# Mutating a minibinder against a Brevundimonas helix-turn-helix regulator

The target is a helix-turn-helix transcriptional regulator from Brevundimonas.

Target sequence: MTLAQHRAALGLSLEQCAVALGLSPSSKGWLSEIENGKRDASLRLALRIERWSGGAVSAASVCAELRAANDTPSRSEAA

Starting binder: SEEMVEDLVDNVLRTAREKGISPEKAIEEIVREGEPGSPRQFEEWLREQSDEVIRVAEERGADGKKILESALEAARKEQEESKKLLKRLLA

Predicted complex (target, then binder):
């Protein structure tokens, strides 16, 4: 599930979603670019997004650095 | 993009005023929380928008060069912190 899909499913505006993530409501423009794929979340924010969504939105889905690291297997075969 | 520069500067100055801290400290907190996204991409964006950041900050009575320099430094610092965090996650 993408960040945009999860936000929409919860019925949150970008401002409400920013506040839910512990950010300023004025971060809504930046958050819009992140959910549209025009900008990566920071690693710290990506982890917060994953935790906030209960795993529905993976940190790797919003953070390319983490996505690249996860493509390197380390015997993590867990489902 | 001009709206994002205005939003950034206004957020920095508002945060500084509300918390009773310097704009430099406010920038560090804003970047640390991830508000402008990836610190690497934020640094690149700041370099692209440097004249606009200075102009907008000066319009609001702030030291434009100092705001820009502090934002760049905060972005670089958070990039280093991000590398440390990534290493801990992969360890």
């Amino acid at each position: 599930m993408t960040l945009a899909q999860h936000r929409a499913a919860l019925g949150l505006s970008l401002e409400q979603c920013a506040v839910a993530l512990g950010l300023s409501p004025s971060s809504k423009g930046w958050l819009s670019e992140i959910e549209n794929g025009k900008r990566d979340a920071s690693l710290r924010l990506a982890l917060r997004i994953e935790r906030w969504s209960g795993g529905a939105v993976s940190a790797a889905s919003v953070c390319a650095e983490l996505r690249a690291a996860n493509d390197t297997p380390s015997r993590s075969e867990a489902a | 993009s001009e709206e994002m520069v205005e939003d950034l500067v206004d957020n920095v100055l508002r945060t500084a005023r509300e918390k009773g801290i310097s704009p430099e400290k406010a920038i560090e907190e804003i970047v640390r929380e991830g508000e402008p996204g990836s610190p690497r991409q934020f640094e690149e964006w700041l370099r692209e928008q440097s004249d606009e950041v200075i102009r907008v900050a000066e319009e609001r009575g702030a030291d434009g060069k100092k705001i820009l320099e502090s934002a760049l430094e905060a972005a670089r610092k958070e990039q280093e912190e991000s590398k440390k965090l990534l290493k801990r996650l992969l360890a």

All structures here are computed, so every effect on binding is a prediction, not a measurement.

What does E33→A + E35→I + L89→I do to the starting binder, our first reference?

Prediction: Binding is much weaker. Alanine at 33 gives up a salt bridge to target R48, and isoleucine at 35 trades a hydrogen bond to target S27 for a backbone one to target S42. Binder S38 and P39 also lose their contacts, while I89 packs as leucine did. The loss of polar pairings is a plausible cause.

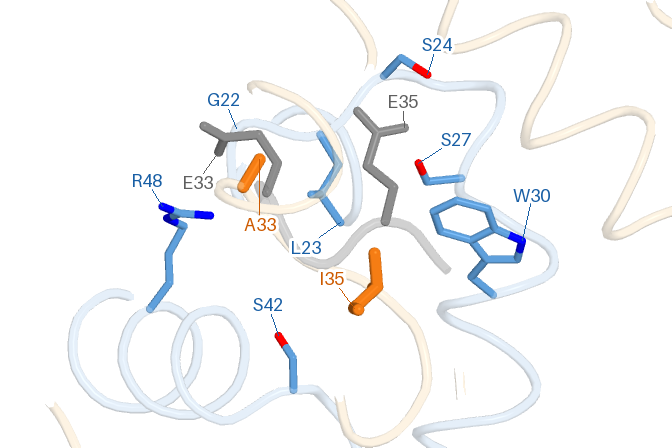
E35→I and E33→A are shown near target S27, S42 and R48, with old side chains gray, new ones orange and target residues blue. In every panel, a dashed line is a polar contact in that particular model; a bond that most other predictions lack is treated as absent in the text.

How does R32→Y + Q49→I compare?

Prediction: Binding is about the same, so the reference stays. Tyrosine removes a positive charge beside target R44 and adds a hydrogen bond to it, while position 49 has no steady contact either way. The contacts don't explain why this seemingly better match brings no gain.

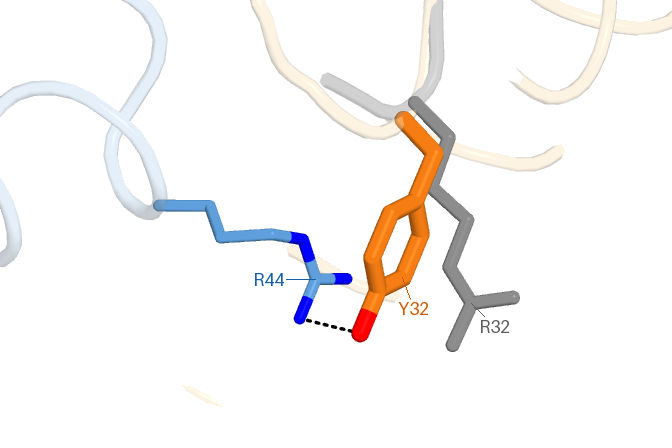
R32→Y is shown beside target R44.

What happens with P36→G + A71→L + L90→F?

Prediction: Binding is stronger, and this variant becomes the reference. Glycine gives up proline's packing against target W30 but makes a backbone hydrogen bond to target R39, and binder E35 now packs against and hydrogen bonds to that tryptophan. F90 extends leucine's contact with target A69 to target L66 and N70; L71 stays off the interface. Either the rearranged loop or the larger ring could be responsible.

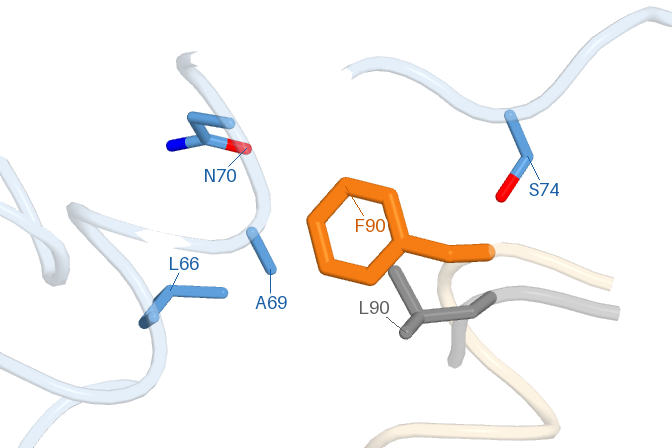
L90→F is shown with target L66, A69 and N70.

What about E35→Q + E81→R + F90→Y?

Prediction: This variant binds more weakly. Glutamine at 35 still lies against target W30 but loses the hydrogen bonds to it and to target S27. R81 makes no steady contact, and binder E78 loses its salt bridge to target R44. Those losses seem to outweigh a new hydrogen bond from Y90 to target N70.

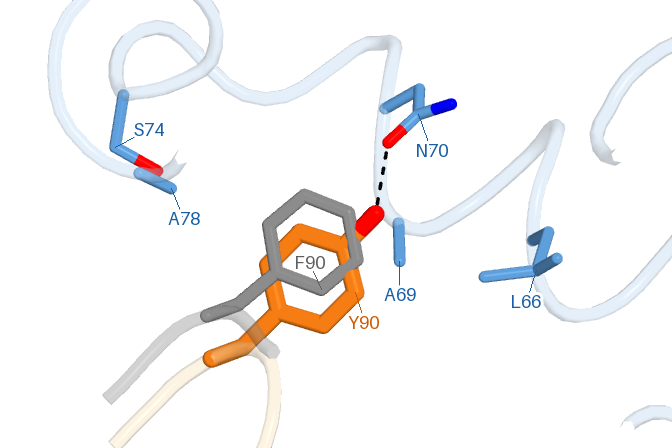
F90→Y is shown with target L66, A69 and N70.

How does M4→F + E33→D + L85→P fare?

Prediction: Binding weakens sharply. F4 covers the same target residues as methionine, but the shorter aspartate at 33 no longer reaches target R48. Proline at 85 loses contact with target L43 and probably distorts the binder's fourth helix, since binder L86, L89 and F90 each lose a contact too.

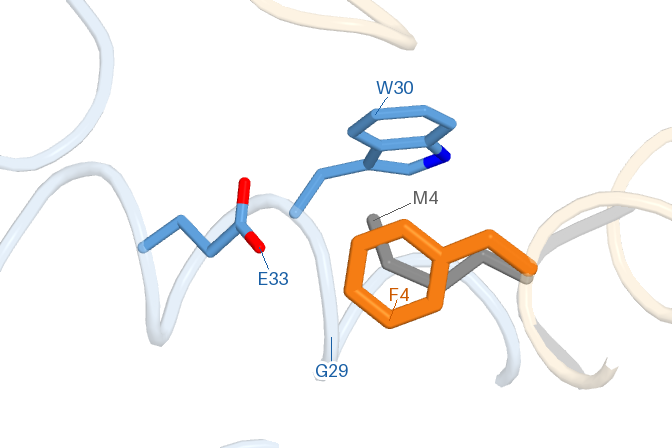
M4→F is shown against target G29, W30 and E33.

What is the effect of E33→K + Q41→M + F42→Y?

Prediction: The result is weaker binding. Lysine at 33 keeps a backbone hydrogen bond to target R48, but a positive side chain cannot make the salt bridge. Methionine at 41 packs as glutamine did, without its hydrogen bonds to target D40, and Y42 stays against target W30. The missing polar partners are the likely cost.

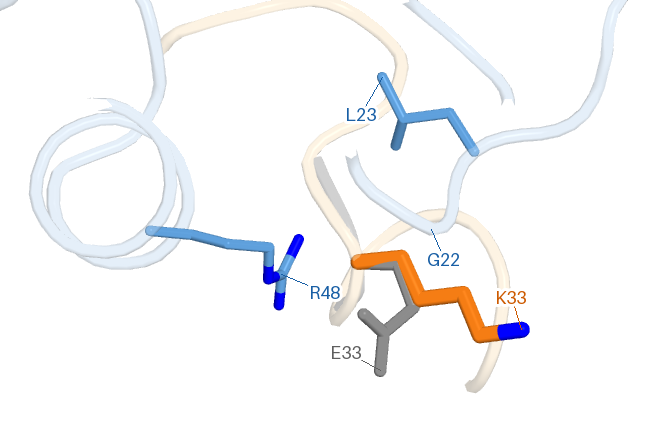
E33→K is shown near target G22, L23 and R48.

Where does R32→Y + G36→Y + F90→L land?

Prediction: Binding comes out weaker. Y32 hydrogen bonds to target R44, but tyrosine at 36 swaps the backbone bond to target R39 for packing against target W30. Binder E35 leaves that tryptophan for target L23 and S24. Leucine at 90 also touches less of the target, so the loop cannot be singled out.

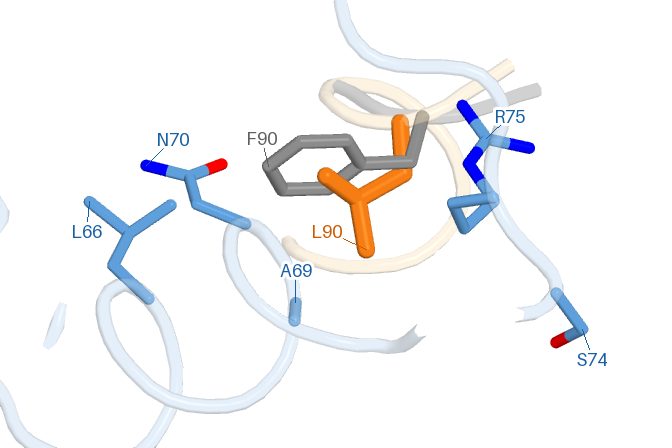
F90→L is shown with target L66, A69 and N70.

What do the smaller side chains of R32→G + G36→A + F42→A do?

Prediction: They make binding much weaker. G32 has only a backbone bond to target R44, and A42 loses the aromatic packing against target W30. Even alanine at 36 loses the bond to target R39 and takes binder E35's place on the tryptophan, suggesting that this loop arrangement leaves no room for a side chain at 36.

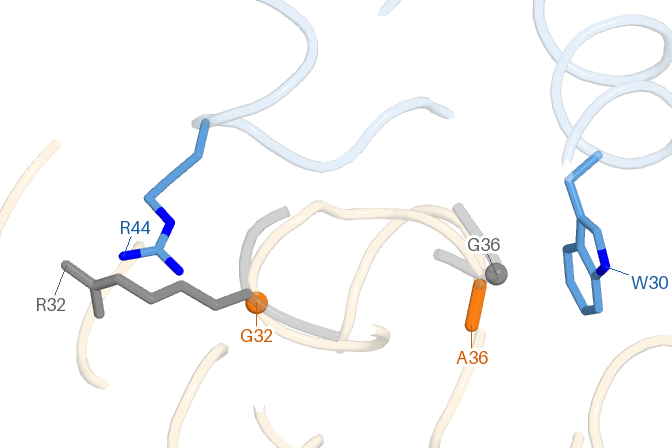
G36→A and R32→G are shown with target W30 and R44.

How does D7→H + R32→E + G36→L turn out?

Prediction: Again, binding is far weaker. H7 rests on target S26 as aspartate did. Glutamate at 32 might be expected to pair with target R44, yet hardly reaches it. Leucine at 36 repeats the loop pattern, losing the bond to target R39 and displacing binder E35 from target W30.

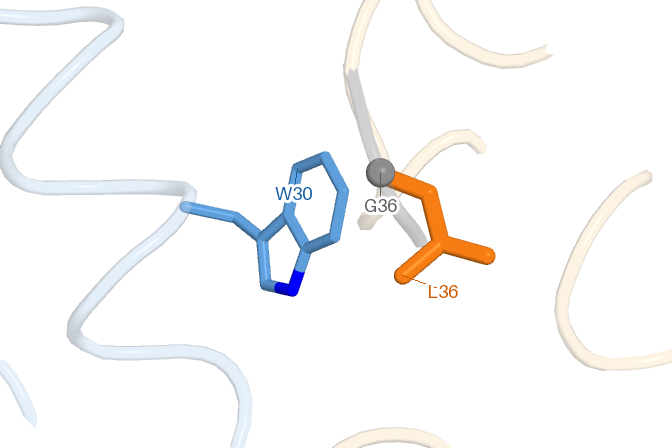
G36→L is shown beside target W30.

What follows from F42→I + E78→D + F90→L?

Prediction: Much weaker binding follows. Isoleucine at 42 is hydrophobic but makes no steady contact with target W30, which suggests that the ring's reach matters. D78 keeps the salt bridge to target R44 without glutamate's packing, and L90 retains only target A69. Binder G36 also loses its bond to target R39.

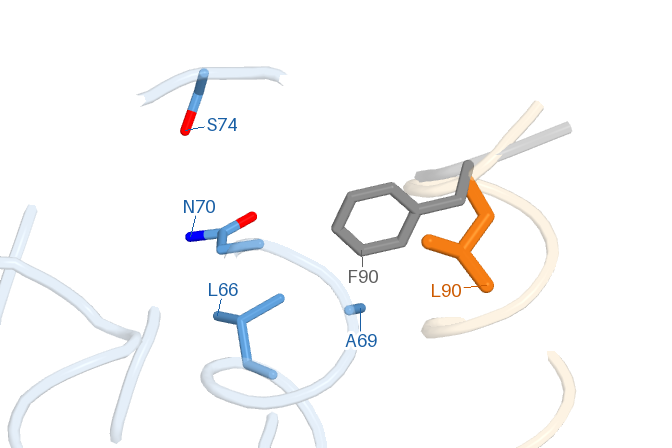
F90→L is shown near target L66, A69 and N70.

What does R32→Y + W45→F give?

Prediction: It gives stronger binding and a new reference. Tyrosine replaces the like-charge pairing with target R44 with side-chain and backbone hydrogen bonds. F45 packs against target W30 as tryptophan did, and binder R14 gains a hydrogen bond to target S26. Since R32→Y brought no gain in earlier combinations, the benefit may depend on F45 or on the glycine loop.

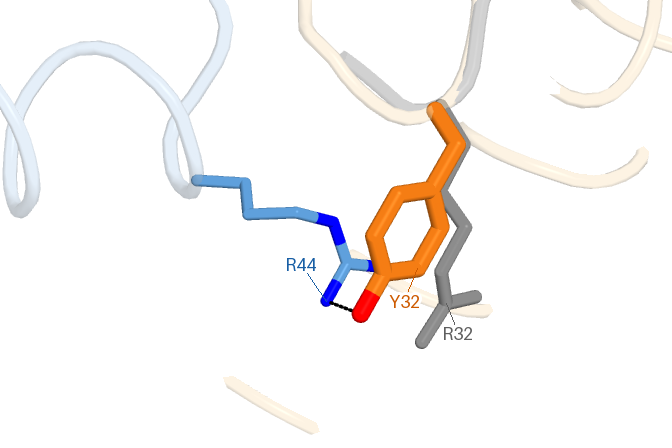
R32→Y is shown next to target R44.

What happens when M4→E + F90→E adds two acids?

Prediction: Binding becomes much weaker. Methionine packed against target W30 and E33; glutamate at 4 instead sets a negative charge beside target E33, though it pairs with target R39. E90 only grazes target A69, and the binder's loop loses hydrogen bonds to target W30 and R39. Both positions appear to suit nonpolar side chains.

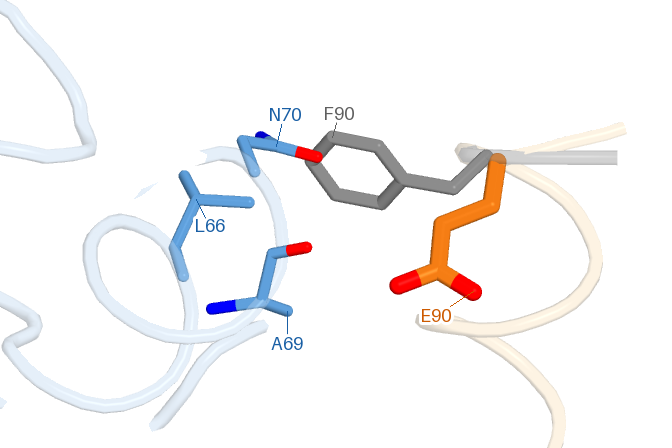
F90→E is shown with target L66, A69 and N70.

How about Y32→R + S82→E + F90→L?

Prediction: This one binds far more weakly. Arginine at 32 loses tyrosine's hydrogen bonds to target R44. E82 gains a bond to the backbone of target L43, but binder L86 loses its packing there, perhaps because the acid intrudes on a hydrophobic patch. L90 touches only target A69, and the same two loop bonds disappear.

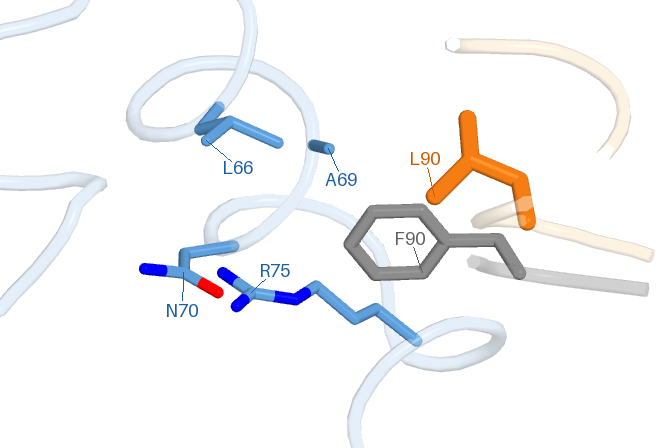
F90→L is shown alongside target L66, A69 and N70.

What does Q79→Y + F90→L + A91→S do?

Prediction: Binding strengthens, and the variant becomes the reference. Neither Y79 nor S91 makes steady target contact, and L90 gives up target L66 and N70, keeping A69. Binder D7 now rests on target S26, but the contacts offer little to explain the gain. The ring at 90 appears dispensable.

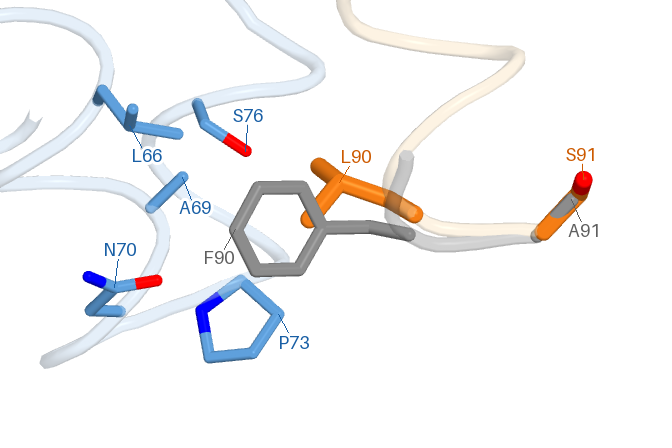
F90→L and A91→S are shown near target L66, A69 and N70.

What comes of the two rings in L85→Y + L86→F?

Prediction: Binding is much weaker. F86 reaches beyond target L43 to target E65, L66 and A69, but Y85 loses target L47, and binder L89 and L90 lose their contacts. The bulkier rings probably prop the end of the helix away from the target.

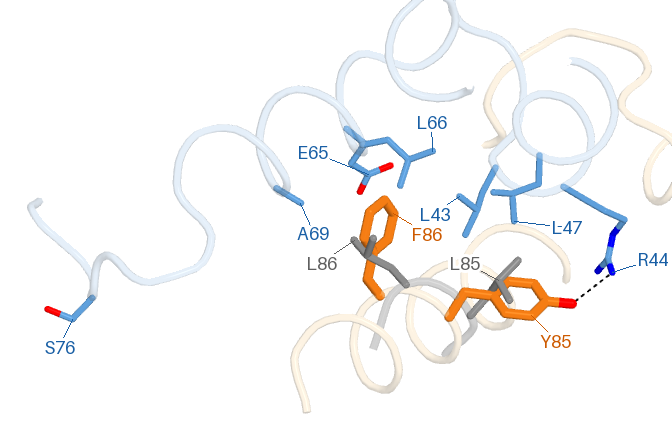
L86→F and L85→Y are shown with target L43, L47, E65, L66 and A69.

How does R14→K + E33→D + K83→I compare with the reference?

Prediction: It binds more weakly. Lysine at 14 loses arginine's hydrogen bonds to target S24 and S26, and aspartate at 33 again falls short of target R48. Position 83 has no steady contact either way. Both replacements at the interface keep their charge, so length and shape seem to matter too.

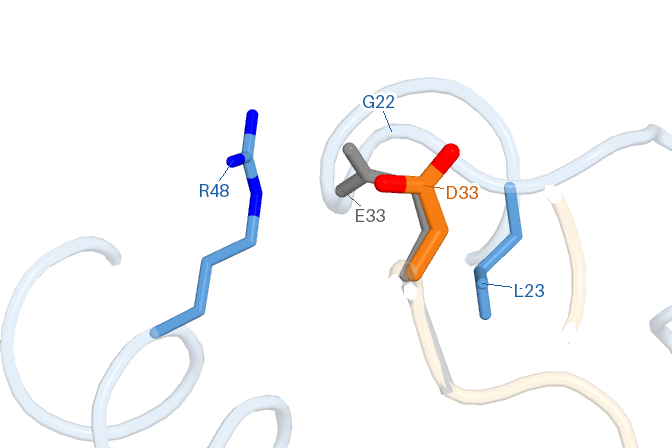
E33→D is shown near target G22, L23 and R48.

The best design overall carries R32→Y + P36→G + W45→F + A71→L + Q79→Y + A91→S, with position 90 back at leucine. Its predicted binding is much stronger than the starting binder's, and its interface is modeled with confidence.

Final binder: SEEMVEDLVDNVLRTAREKGISPEKAIEEIVYEGEGGSPRQFEEFLREQSDEVIRVAEERGADGKKILESLLEAARKEYEESKKLLKRLLS

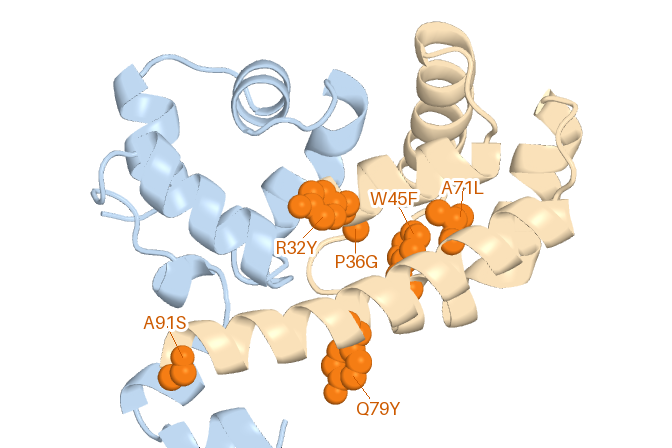
The final complex is shown with the target pale blue, the binder pale orange and side chains that differ from the start as orange spheres.

So what does this target want? Mutations always came in groups, so each position's role is an inference. The predictions favor surrounding target W30 with binder M4, aromatic rings at 42 and 45, and a hydrogen-bonding E35. They favor glycine at 36, whose backbone bonds to target R39, and Q41 against target R39 and D40. Binder Y32 and E78 engage target R44, a full-length glutamate at 33 reaches target R48, and R14 bonds to target S24 and S26. Leucines at 85, 86 and 89 cover target L43 and L47, while leucine or phenylalanine at 90 rests on target A69.

The predictions disfavor any tested replacement of E33 or E35, a side chain at 36, and alanine or isoleucine at 42. They also argue against acids at 4, 82 and 90, proline at 85, and paired rings at 85 and 86.